# Shaping a nanobody against a DUF86 protein

The target is a DUF86 domain-containing protein from Oceanospirillales, possibly just one domain of it. The site lies at the end of the chain, where a helical stretch runs into a short tail.

Target sequence: MTDVELAIIDQFIVRFSKLQDAMGAKLFPNVLALTQEHGDLPTFIDKVNKLEKIGAIESASAWLRLREMRNQFAHDYPDDPEIQAGLLNKAYGMADDLLDCLSHIKVFSEPYRAM

Starting nanobody: QVQLQESGGGLVQAGGSLRLSCAASGNTFSIDYMGWYRQAPGKEREFVAGIYKKYTVYADSVKGRFTISRDNAKNTVYLQMNSLKPEDTAVYYCAARVGGSEFAYWGQGTQVTVSS

The two are predicted to dock like this:
Amino acid sequence: MTDVELAIIDQFIVRFSKLQDAMGAKLFPNVLALTQEHGDLPTFIDKVNKLEKIGAIESASAWLRLREMRNQFAHDYPDDPEIQAGLLNKAYGMADDLLDCLSHIKVFSEPYRAM
Amino acid sequence: QVQLQESGGGLVQAGGSLRLSCAASGNTFSIDYMGWYRQAPGKEREFVAGIYKKYTVYADSVKGRFTISRDNAKNTVYLQMNSLKPEDTAVYYCAARVGGSEFAYWGQGTQVTVSS
Repeated sequence: MTDVELAIIDQFIVRFSKLQDAMGAKLFPNVLALTQEHGDLPTFIDKVNKLEKIGAIESASAWLRLREMRNQFAHDYPDDPEIQAGLLNKAYGMADDLLDCLSHIKVFSEPYRAM
Repeated sequence: QVQLQESGGGLVQAGGSLRLSCAASGNTFSIDYMGWYRQAPGKEREFVAGIYKKYTVYADSVKGRFTISRDNAKNTVYLQMNSLKPEDTAVYYCAARVGGSEFAYWGQGTQVTVSS
């Protein structure tokens, strides 16, 4: 993997982290408020579990695993083409999973949006 | 700009089936959400079913009886309505959203009448 390709992966992780953090900090509480499910959920994990229960996301554990996977990208880029190819495949899978979650929430929210 | 045209409405006996179609034309490449809504006489317009990518959502009153699907090649969304009940009688409207827009495009509606 070239220096340019490694820089692209680093930019991906920054942008992925910003999107995932915005979803957790803004989108998730807004969806809970929109569905009138926002009371007495003191922790972030409580909020994610509630979103799963009402059907807004498919899996609370999968969401939390995405956060753990992004944290594992730091500082581990061995100079081995097979390991580097695996990192690119992992990044694609993480992007797909995050965007799928966002798409699911968009559809879930439509009955509550003004038309 | 997007135009939506519904078809497939009509009169059907309780327990019967109908399939509604909604064909989109115009600048359809940016449509992200399509859905079905209905309005019975004297009632507010209510959500029936929606679709975006592989994800679908249904109103509780139709879950298990209605199926929404989409043919992206034809820019057409369908509503398969099974086990119809008299309370399903309404004008059914198709709606679409474009690129995260707050505005929805609407069709003119198609009448569905379910007789007992």

The helical part offers acidic Asp100 and Glu110, basic Lys106, polar Ser103 and His104, and nonpolar Val107, Phe108 and Pro111. The tail adds Arg113, Ala114 and Met115.

All structures and binding effects here are model predictions, and experiments might disagree. Numbering is sequential along each chain rather than by an antibody scheme. Swaps are always in the binder, and three-letter names refer to the target unless marked otherwise. Each variant is built from and compared with the incumbent, the best design so far.

## 1. Positions 32, 55, 57 and 104

What happens on changing aspartate 32 to glutamate, tyrosine 55 to phenylalanine, valine 57 to asparagine and alanine 104 to tyrosine? The aspartate has no steady partner, the tyrosine lies against Asp100, Ser103, His104 and Val107, the valine meets Val107 and Pro111, and the alanine touches Met115.

Predicted affinity increases, and this variant becomes the incumbent. The glutamate grazes Lys106, and the phenylalanine keeps the old ring's contacts. The asparagine hydrogen-bonds to the backbone of Val107 and Phe108, while the new tyrosine bonds to Glu110 and still touches Met115. The added bonds may help, but no swap can take sole credit.

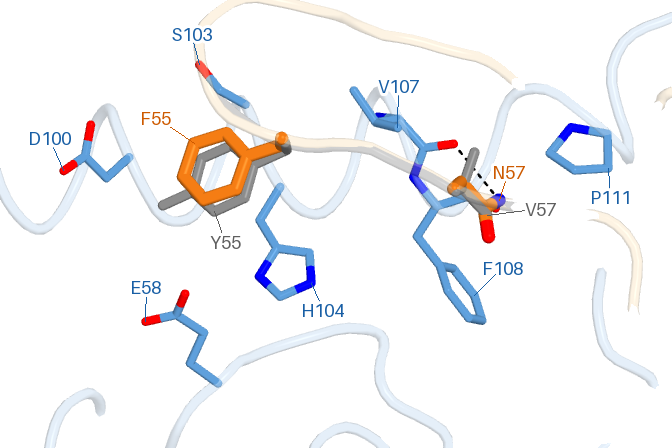
Tyrosine 55 to phenylalanine and valine 57 to asparagine near Val107, with old side chains gray, new ones orange and target residues blue. The close-ups each come from a single predicted structure, whose polar contacts are dashed; the discussion ignores those that don't recur across predictions.

## 2. Positions 33, 54 and 97

How about tyrosine 33 to arginine, lysine 54 to glutamine and arginine 97 to histidine? The tyrosine rests on Glu110, and the lysine forms a salt bridge with Asp100. The arginine bridges to Glu110 while touching the like-charged Arg113.

The variant is predicted to bind far worse, with no reliable placement on the target. Removing both salt-bridging residues could be responsible, as could losing the ring.

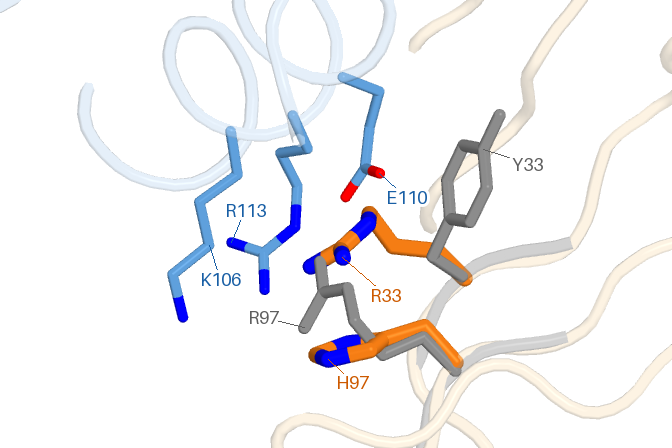
Tyrosine 33 to arginine and arginine 97 to histidine, overlaid on the earlier pose near Glu110 and Arg113.

## 3. Positions 33, 55 and 97

Suppose we change tyrosine 33 to arginine, phenylalanine 55 to isoleucine and arginine 97 to lysine? The tyrosine and arginine share Glu110, and the phenylalanine spans Asp100, Ser103, His104 and Val107.

Predicted affinity decreases sharply, and the pose becomes uncertain. Position 97 stays positive, so suspicion leans toward the lost rings, whose flat faces suit a helix surface.

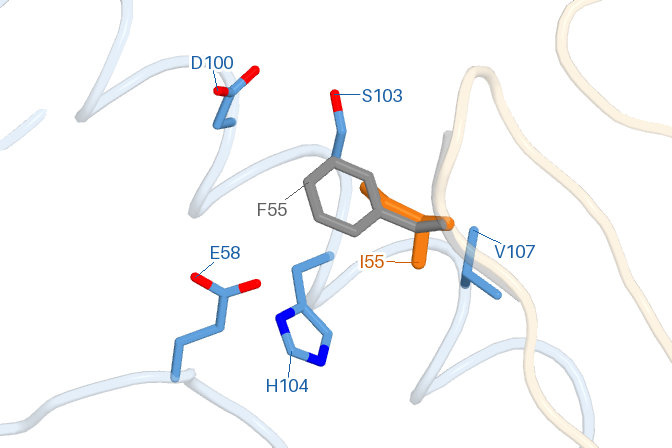
Phenylalanine 55 to isoleucine, overlaid on the earlier pose beside Ser103, His104 and Val107.

## 4. Positions 55, 56 and 97

What follows from phenylalanine 55 to leucine, threonine 56 to asparagine and arginine 97 to methionine? The ring covers the helix around His104, the threonine brushes Val107, and the arginine pairs with Glu110.

These swaps are predicted to destabilize the complex greatly, leaving no trustworthy pose. Methionine cannot form a salt bridge, and leucine may cover less helix than a ring.

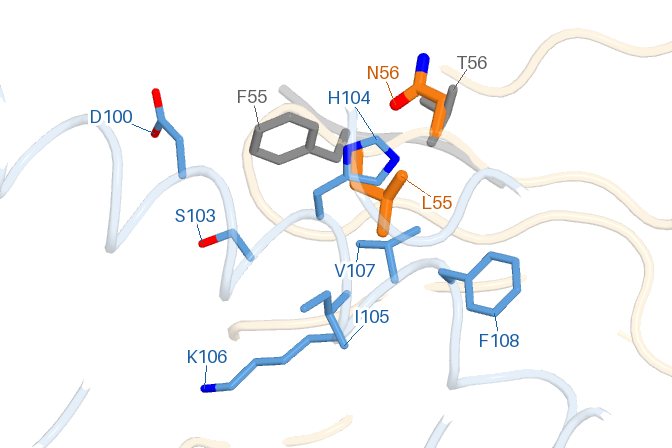
Phenylalanine 55 to leucine and threonine 56 to asparagine, overlaid on the earlier pose near His104 and Val107.

## 5. Position 97

What does arginine 97 to lysine do alone? The arginine bridges to Glu110 and leans on Arg113.

The swap is predicted to be harmless but no improvement, so the incumbent stays. Lysine keeps the bridge and remains near Arg113. The binder's Tyr37 and Phe47 gain contact with Glu110, while its Arg45 leaves Met115 and its Phe55 leaves Val107. Either positive side chain apparently serves, which points to the lost rings in variant 3.

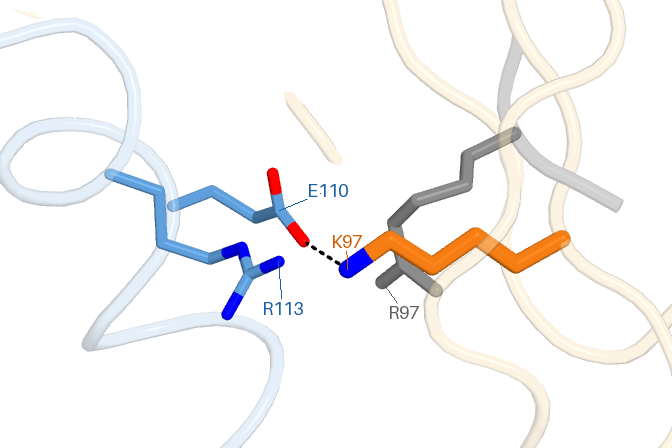
Arginine 97 to lysine beside Glu110 and Arg113.

## 6. Positions 98, 99 and 101

What comes of valine 98 to leucine, glycine 99 to phenylalanine and serine 101 to aspartate, all in CDR3, the third binding loop? The first two have no steady partner, and the serine skims Arg113.

The variant is predicted to bind better and becomes the incumbent. The new residues touch the target no more than the old, though the binder's Tyr104 now rests against Arg113. Direct contacts hardly explain the gain; loop shape or a negative charge near Arg113 might.

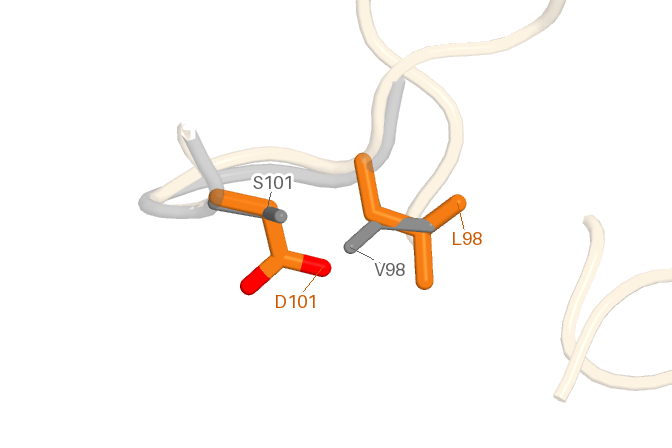
Serine 101 to aspartate and valine 98 to leucine, with no target residue close enough to draw.

## 7. Position 57

Where does asparagine 57 to lysine lead? The asparagine touches Val107 and bonds to the backbone there and at Phe108.

Predicted affinity is essentially unchanged, and the incumbent stays. Lysine gives up those bonds but lies along Val107, Phe108 and Pro111. Its long carbon chain may compensate on this nonpolar patch.

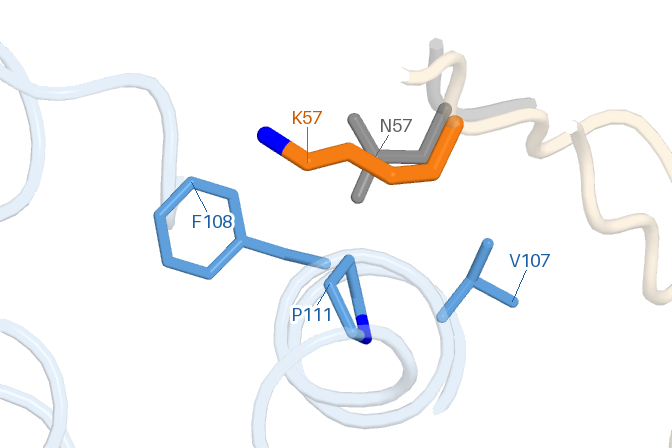
Asparagine 57 to lysine beside Val107, Phe108 and Pro111.

## 8. Positions 33, 54 and 56

Now what of tyrosine 33 to lysine, lysine 54 to arginine and threonine 56 to alanine? The originals respectively rest on Glu110, bridge to Asp100 and graze Val107.

The combination is predicted to be very harmful, and no dependable pose emerges. Position 54 keeps its charge and position 56 has little contact to lose, making the tyrosine's removal the likeliest cause, though it is not isolated.

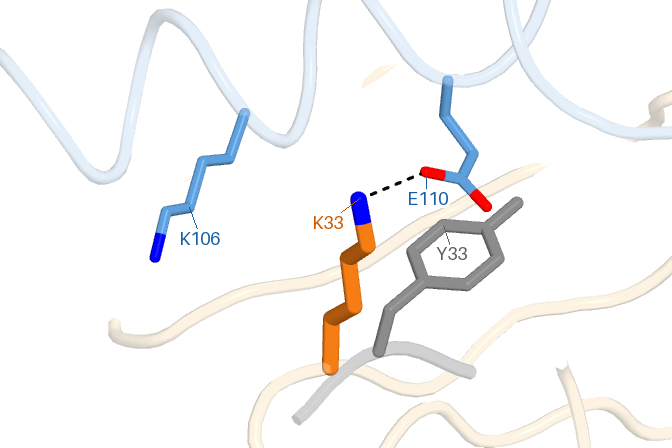
Tyrosine 33 to lysine near Lys106 and Glu110.

## 9. Positions 50, 52 and 57

How does the binder take glycine 50 to proline, tyrosine 52 to phenylalanine and asparagine 57 to serine? All three border Val107; the tyrosine also meets Ser103, and the asparagine bonds to the target's backbone.

It is predicted to bind much worse, with its position unresolved. Rigid proline may distort the strand leading into CDR2, although the other swaps cannot be cleared.

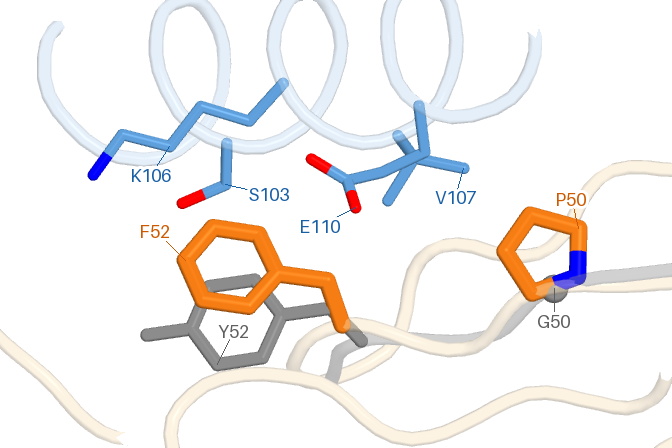
Tyrosine 52 to phenylalanine and glycine 50 to proline near Ser103 and Val107.

## 10. Position 52

And tyrosine 52 to isoleucine by itself? The ring sits against Ser103 and Val107.

This swap is predicted to stabilize the complex, giving a new incumbent. Isoleucine keeps both contacts and adds Lys106. The binder's Lys53 gains a bridge to Asp100, and its Phe55 leaves Val107. Its Tyr104 trades packing on Arg113 and Met115 for a hydrogen bond to Arg113. A compact, branched side chain may let the binder settle more favorably against the helix.

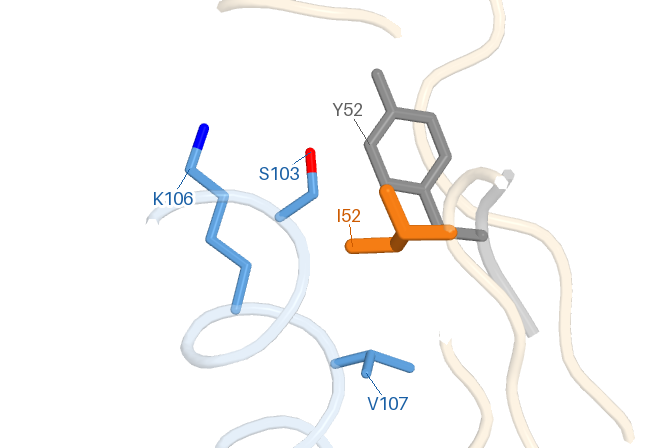
Tyrosine 52 to isoleucine beside Ser103, Lys106 and Val107.

## 11. Positions 32, 33 and 57

What if we change glutamate 32 to glutamine, tyrosine 33 to histidine and asparagine 57 to tryptophan? The glutamate by now bridges to Lys106, the tyrosine covers Glu110, and the asparagine bonds to Val107 and Phe108.

Predicted affinity decreases steeply, and the binder cannot be placed with confidence. The lost charge, the smaller ring and crowding by tryptophan are all plausible causes.

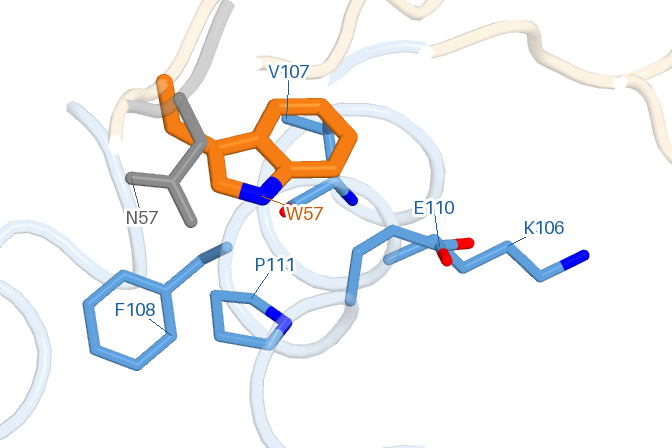
Asparagine 57 to tryptophan, overlaid on the earlier pose near Val107, Phe108 and Pro111.

## 12. Positions 33, 52, 101 and 104

What results from tyrosine 33 to glutamine, isoleucine 52 to leucine, aspartate 101 to glutamate and tyrosine 104 to lysine? Both tyrosines contact Glu110, the second also bonding to Arg113, which the aspartate skims. The isoleucine meets Ser103, Lys106 and Val107.

The set is predicted to be strongly destabilizing and yields no clear pose. Stripping both rings from around Glu110 probably matters more than the two conservative swaps.

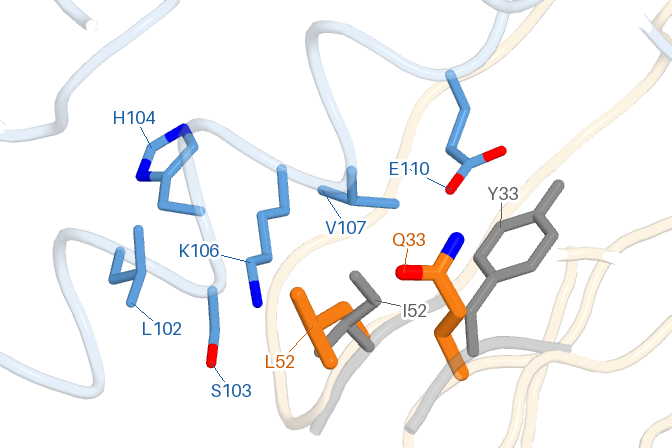
Isoleucine 52 to leucine and tyrosine 33 to glutamine, overlaid on the earlier pose near Lys106, Val107 and Glu110.

## 13. Positions 101, 102 and 104

How does CDR3 respond to aspartate 101 to glycine, glutamate 102 to arginine and tyrosine 104 to alanine? Both acids lightly touch Arg113, and the tyrosine bonds to it and Glu110.

The variant is predicted to bind far worse, without a credible pose. Alanine cannot make those bonds, and the more positive loop may repel Arg113.

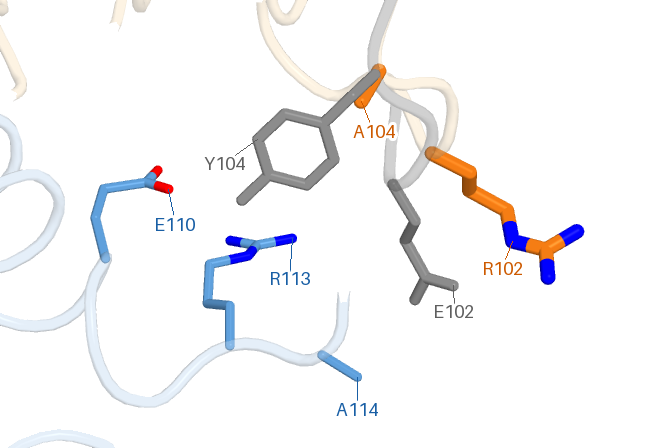
Tyrosine 104 to alanine and glutamate 102 to arginine, overlaid on the earlier pose near Glu110 and Arg113.

## 14. Positions 56, 57 and 104

What about threonine 56 to phenylalanine, asparagine 57 to leucine and tyrosine 104 to aspartate? The threonine brushes Val107, the asparagine bonds to the nearby backbone, and the tyrosine links Glu110 and Arg113.

A large decrease in affinity is predicted. Phenylalanine only grazes Val107, leucine packs against Val107, Phe108 and Pro111, and aspartate bridges to Arg113. The binder's Trp106 loses Met115. The new bridge evidently cannot offset the losses, perhaps because aspartate also brings a like charge toward Glu110.

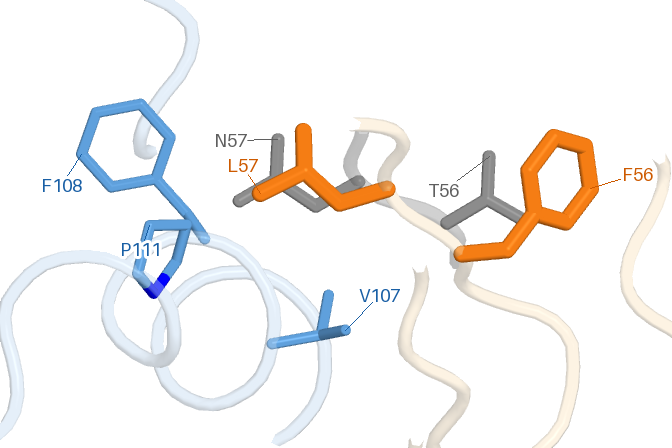
Asparagine 57 to leucine and threonine 56 to phenylalanine near Val107, Phe108 and Pro111.

## 15. Positions 51, 56, 97 and 104

How do isoleucine 51 to valine, threonine 56 to histidine, arginine 97 to lysine and tyrosine 104 to phenylalanine fare? The first two skim Val107, while the others each contact Glu110 and Arg113.

Together they are predicted to be harmful. Valine and histidine remain peripheral, lysine keeps the bridge, and phenylalanine rests on Met115 with neither hydrogen bond. Since the lysine was tolerated earlier, the missing hydroxyl is the leading suspect.

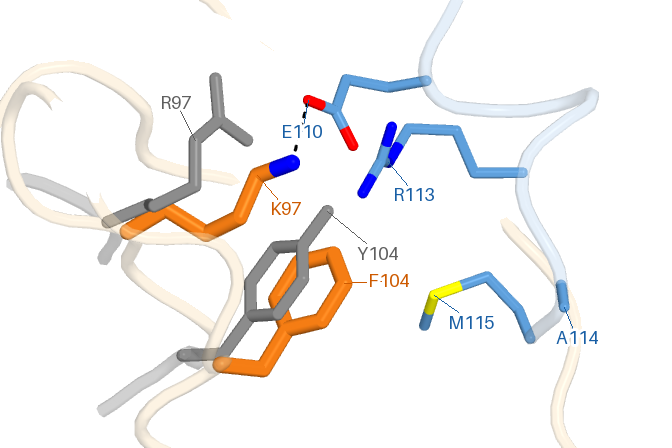
Arginine 97 to lysine and tyrosine 104 to phenylalanine near Glu110, Arg113 and Met115.

## 16. Positions 55, 97 and 104

What is the effect of phenylalanine 55 to lysine, arginine 97 to phenylalanine and tyrosine 104 to methionine? The phenylalanine covers Asp100, Ser103 and His104, and the other two engage Glu110 and Arg113.

Predicted affinity decreases greatly, with no convincing pose. Neither CDR3 replacement can bond to Glu110 as before, and the ring on the helix is gone, so both ends of the interface probably suffer.

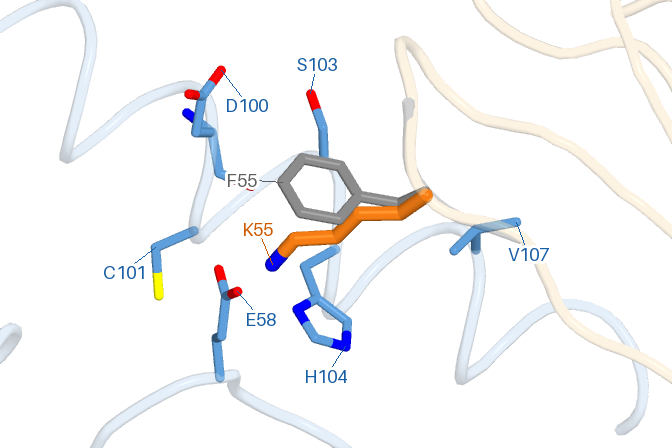
Phenylalanine 55 to lysine, overlaid on the earlier pose near Asp100, Ser103 and His104.

## 17. Positions 33, 53, 57 and 104

What do we get from tyrosine 33 to phenylalanine, lysine 53 to glycine, asparagine 57 to glycine and tyrosine 104 to tryptophan? The tyrosines contact Glu110, the second also Arg113; the lysine bridges to Asp100, and the asparagine bonds to Val107 and Phe108.

The variant is predicted to bind much worse. Both new rings pack against Glu110, and the binder's Tyr37 bonds to it, but the glycines contribute almost nothing and the binder's Arg97 stops packing on Arg113. Ring packing seemingly cannot replace the lost salt bridge and hydrogen bonds.

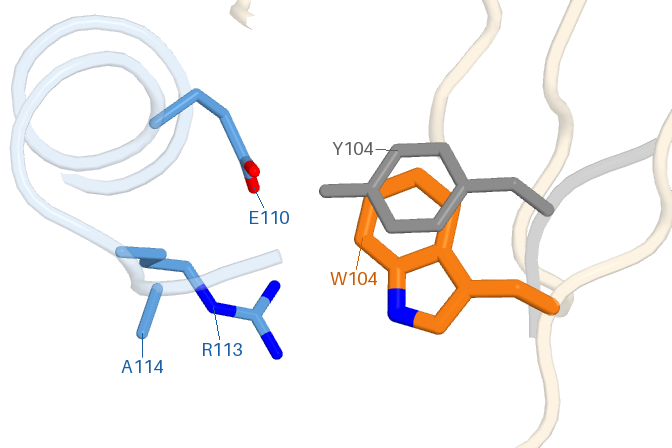
Tyrosine 104 to tryptophan near Glu110, Arg113 and Ala114.

## What this target wants

The best design is variant 10, which also carries the swaps of variants 1 and 6. It is predicted to bind far better than the start, with moderate confidence in the modelled interface.

Final sequence: QVQLQESGGGLVQAGGSLRLSCAASGNTFSIEYMGWYRQAPGKEREFVAGIIKKFTNYADSVKGRFTISRDNAKNTVYLQMNSLKPEDTAVYYCAARLFGDEFYYWGQGTQVTVSS

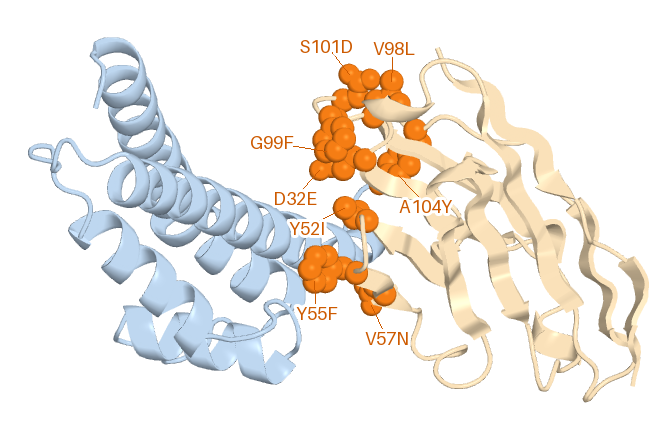
The final complex, with the target pale blue, the binder pale orange and side chains that differ from the start as orange spheres.

Along the helix, the predictions favor a compact isoleucine at binder position 52 against Ser103, Lys106 and Val107, and an aromatic ring at 55. Complementary charges flank them, with the binder's Glu32 facing Lys106 and its Lys53 facing Asp100. Position 57 can offer either asparagine's hydrogen bonds or lysine's packing.

Around Glu110 and Arg113, they favor tyrosines at binder positions 33 and 104, arginine or lysine at 97, and an acidic CDR3. The binder's Phe47 covers Pro111, while its Tyr37, Arg45 and Trp106 surround Met115.

They argue against replacing either of those tyrosines, removing the ring at 55 or the charge at 97, and placing proline at 50. These warnings all come from combined swaps, so each is less certain than the single-swap results at 52, 57 and 97.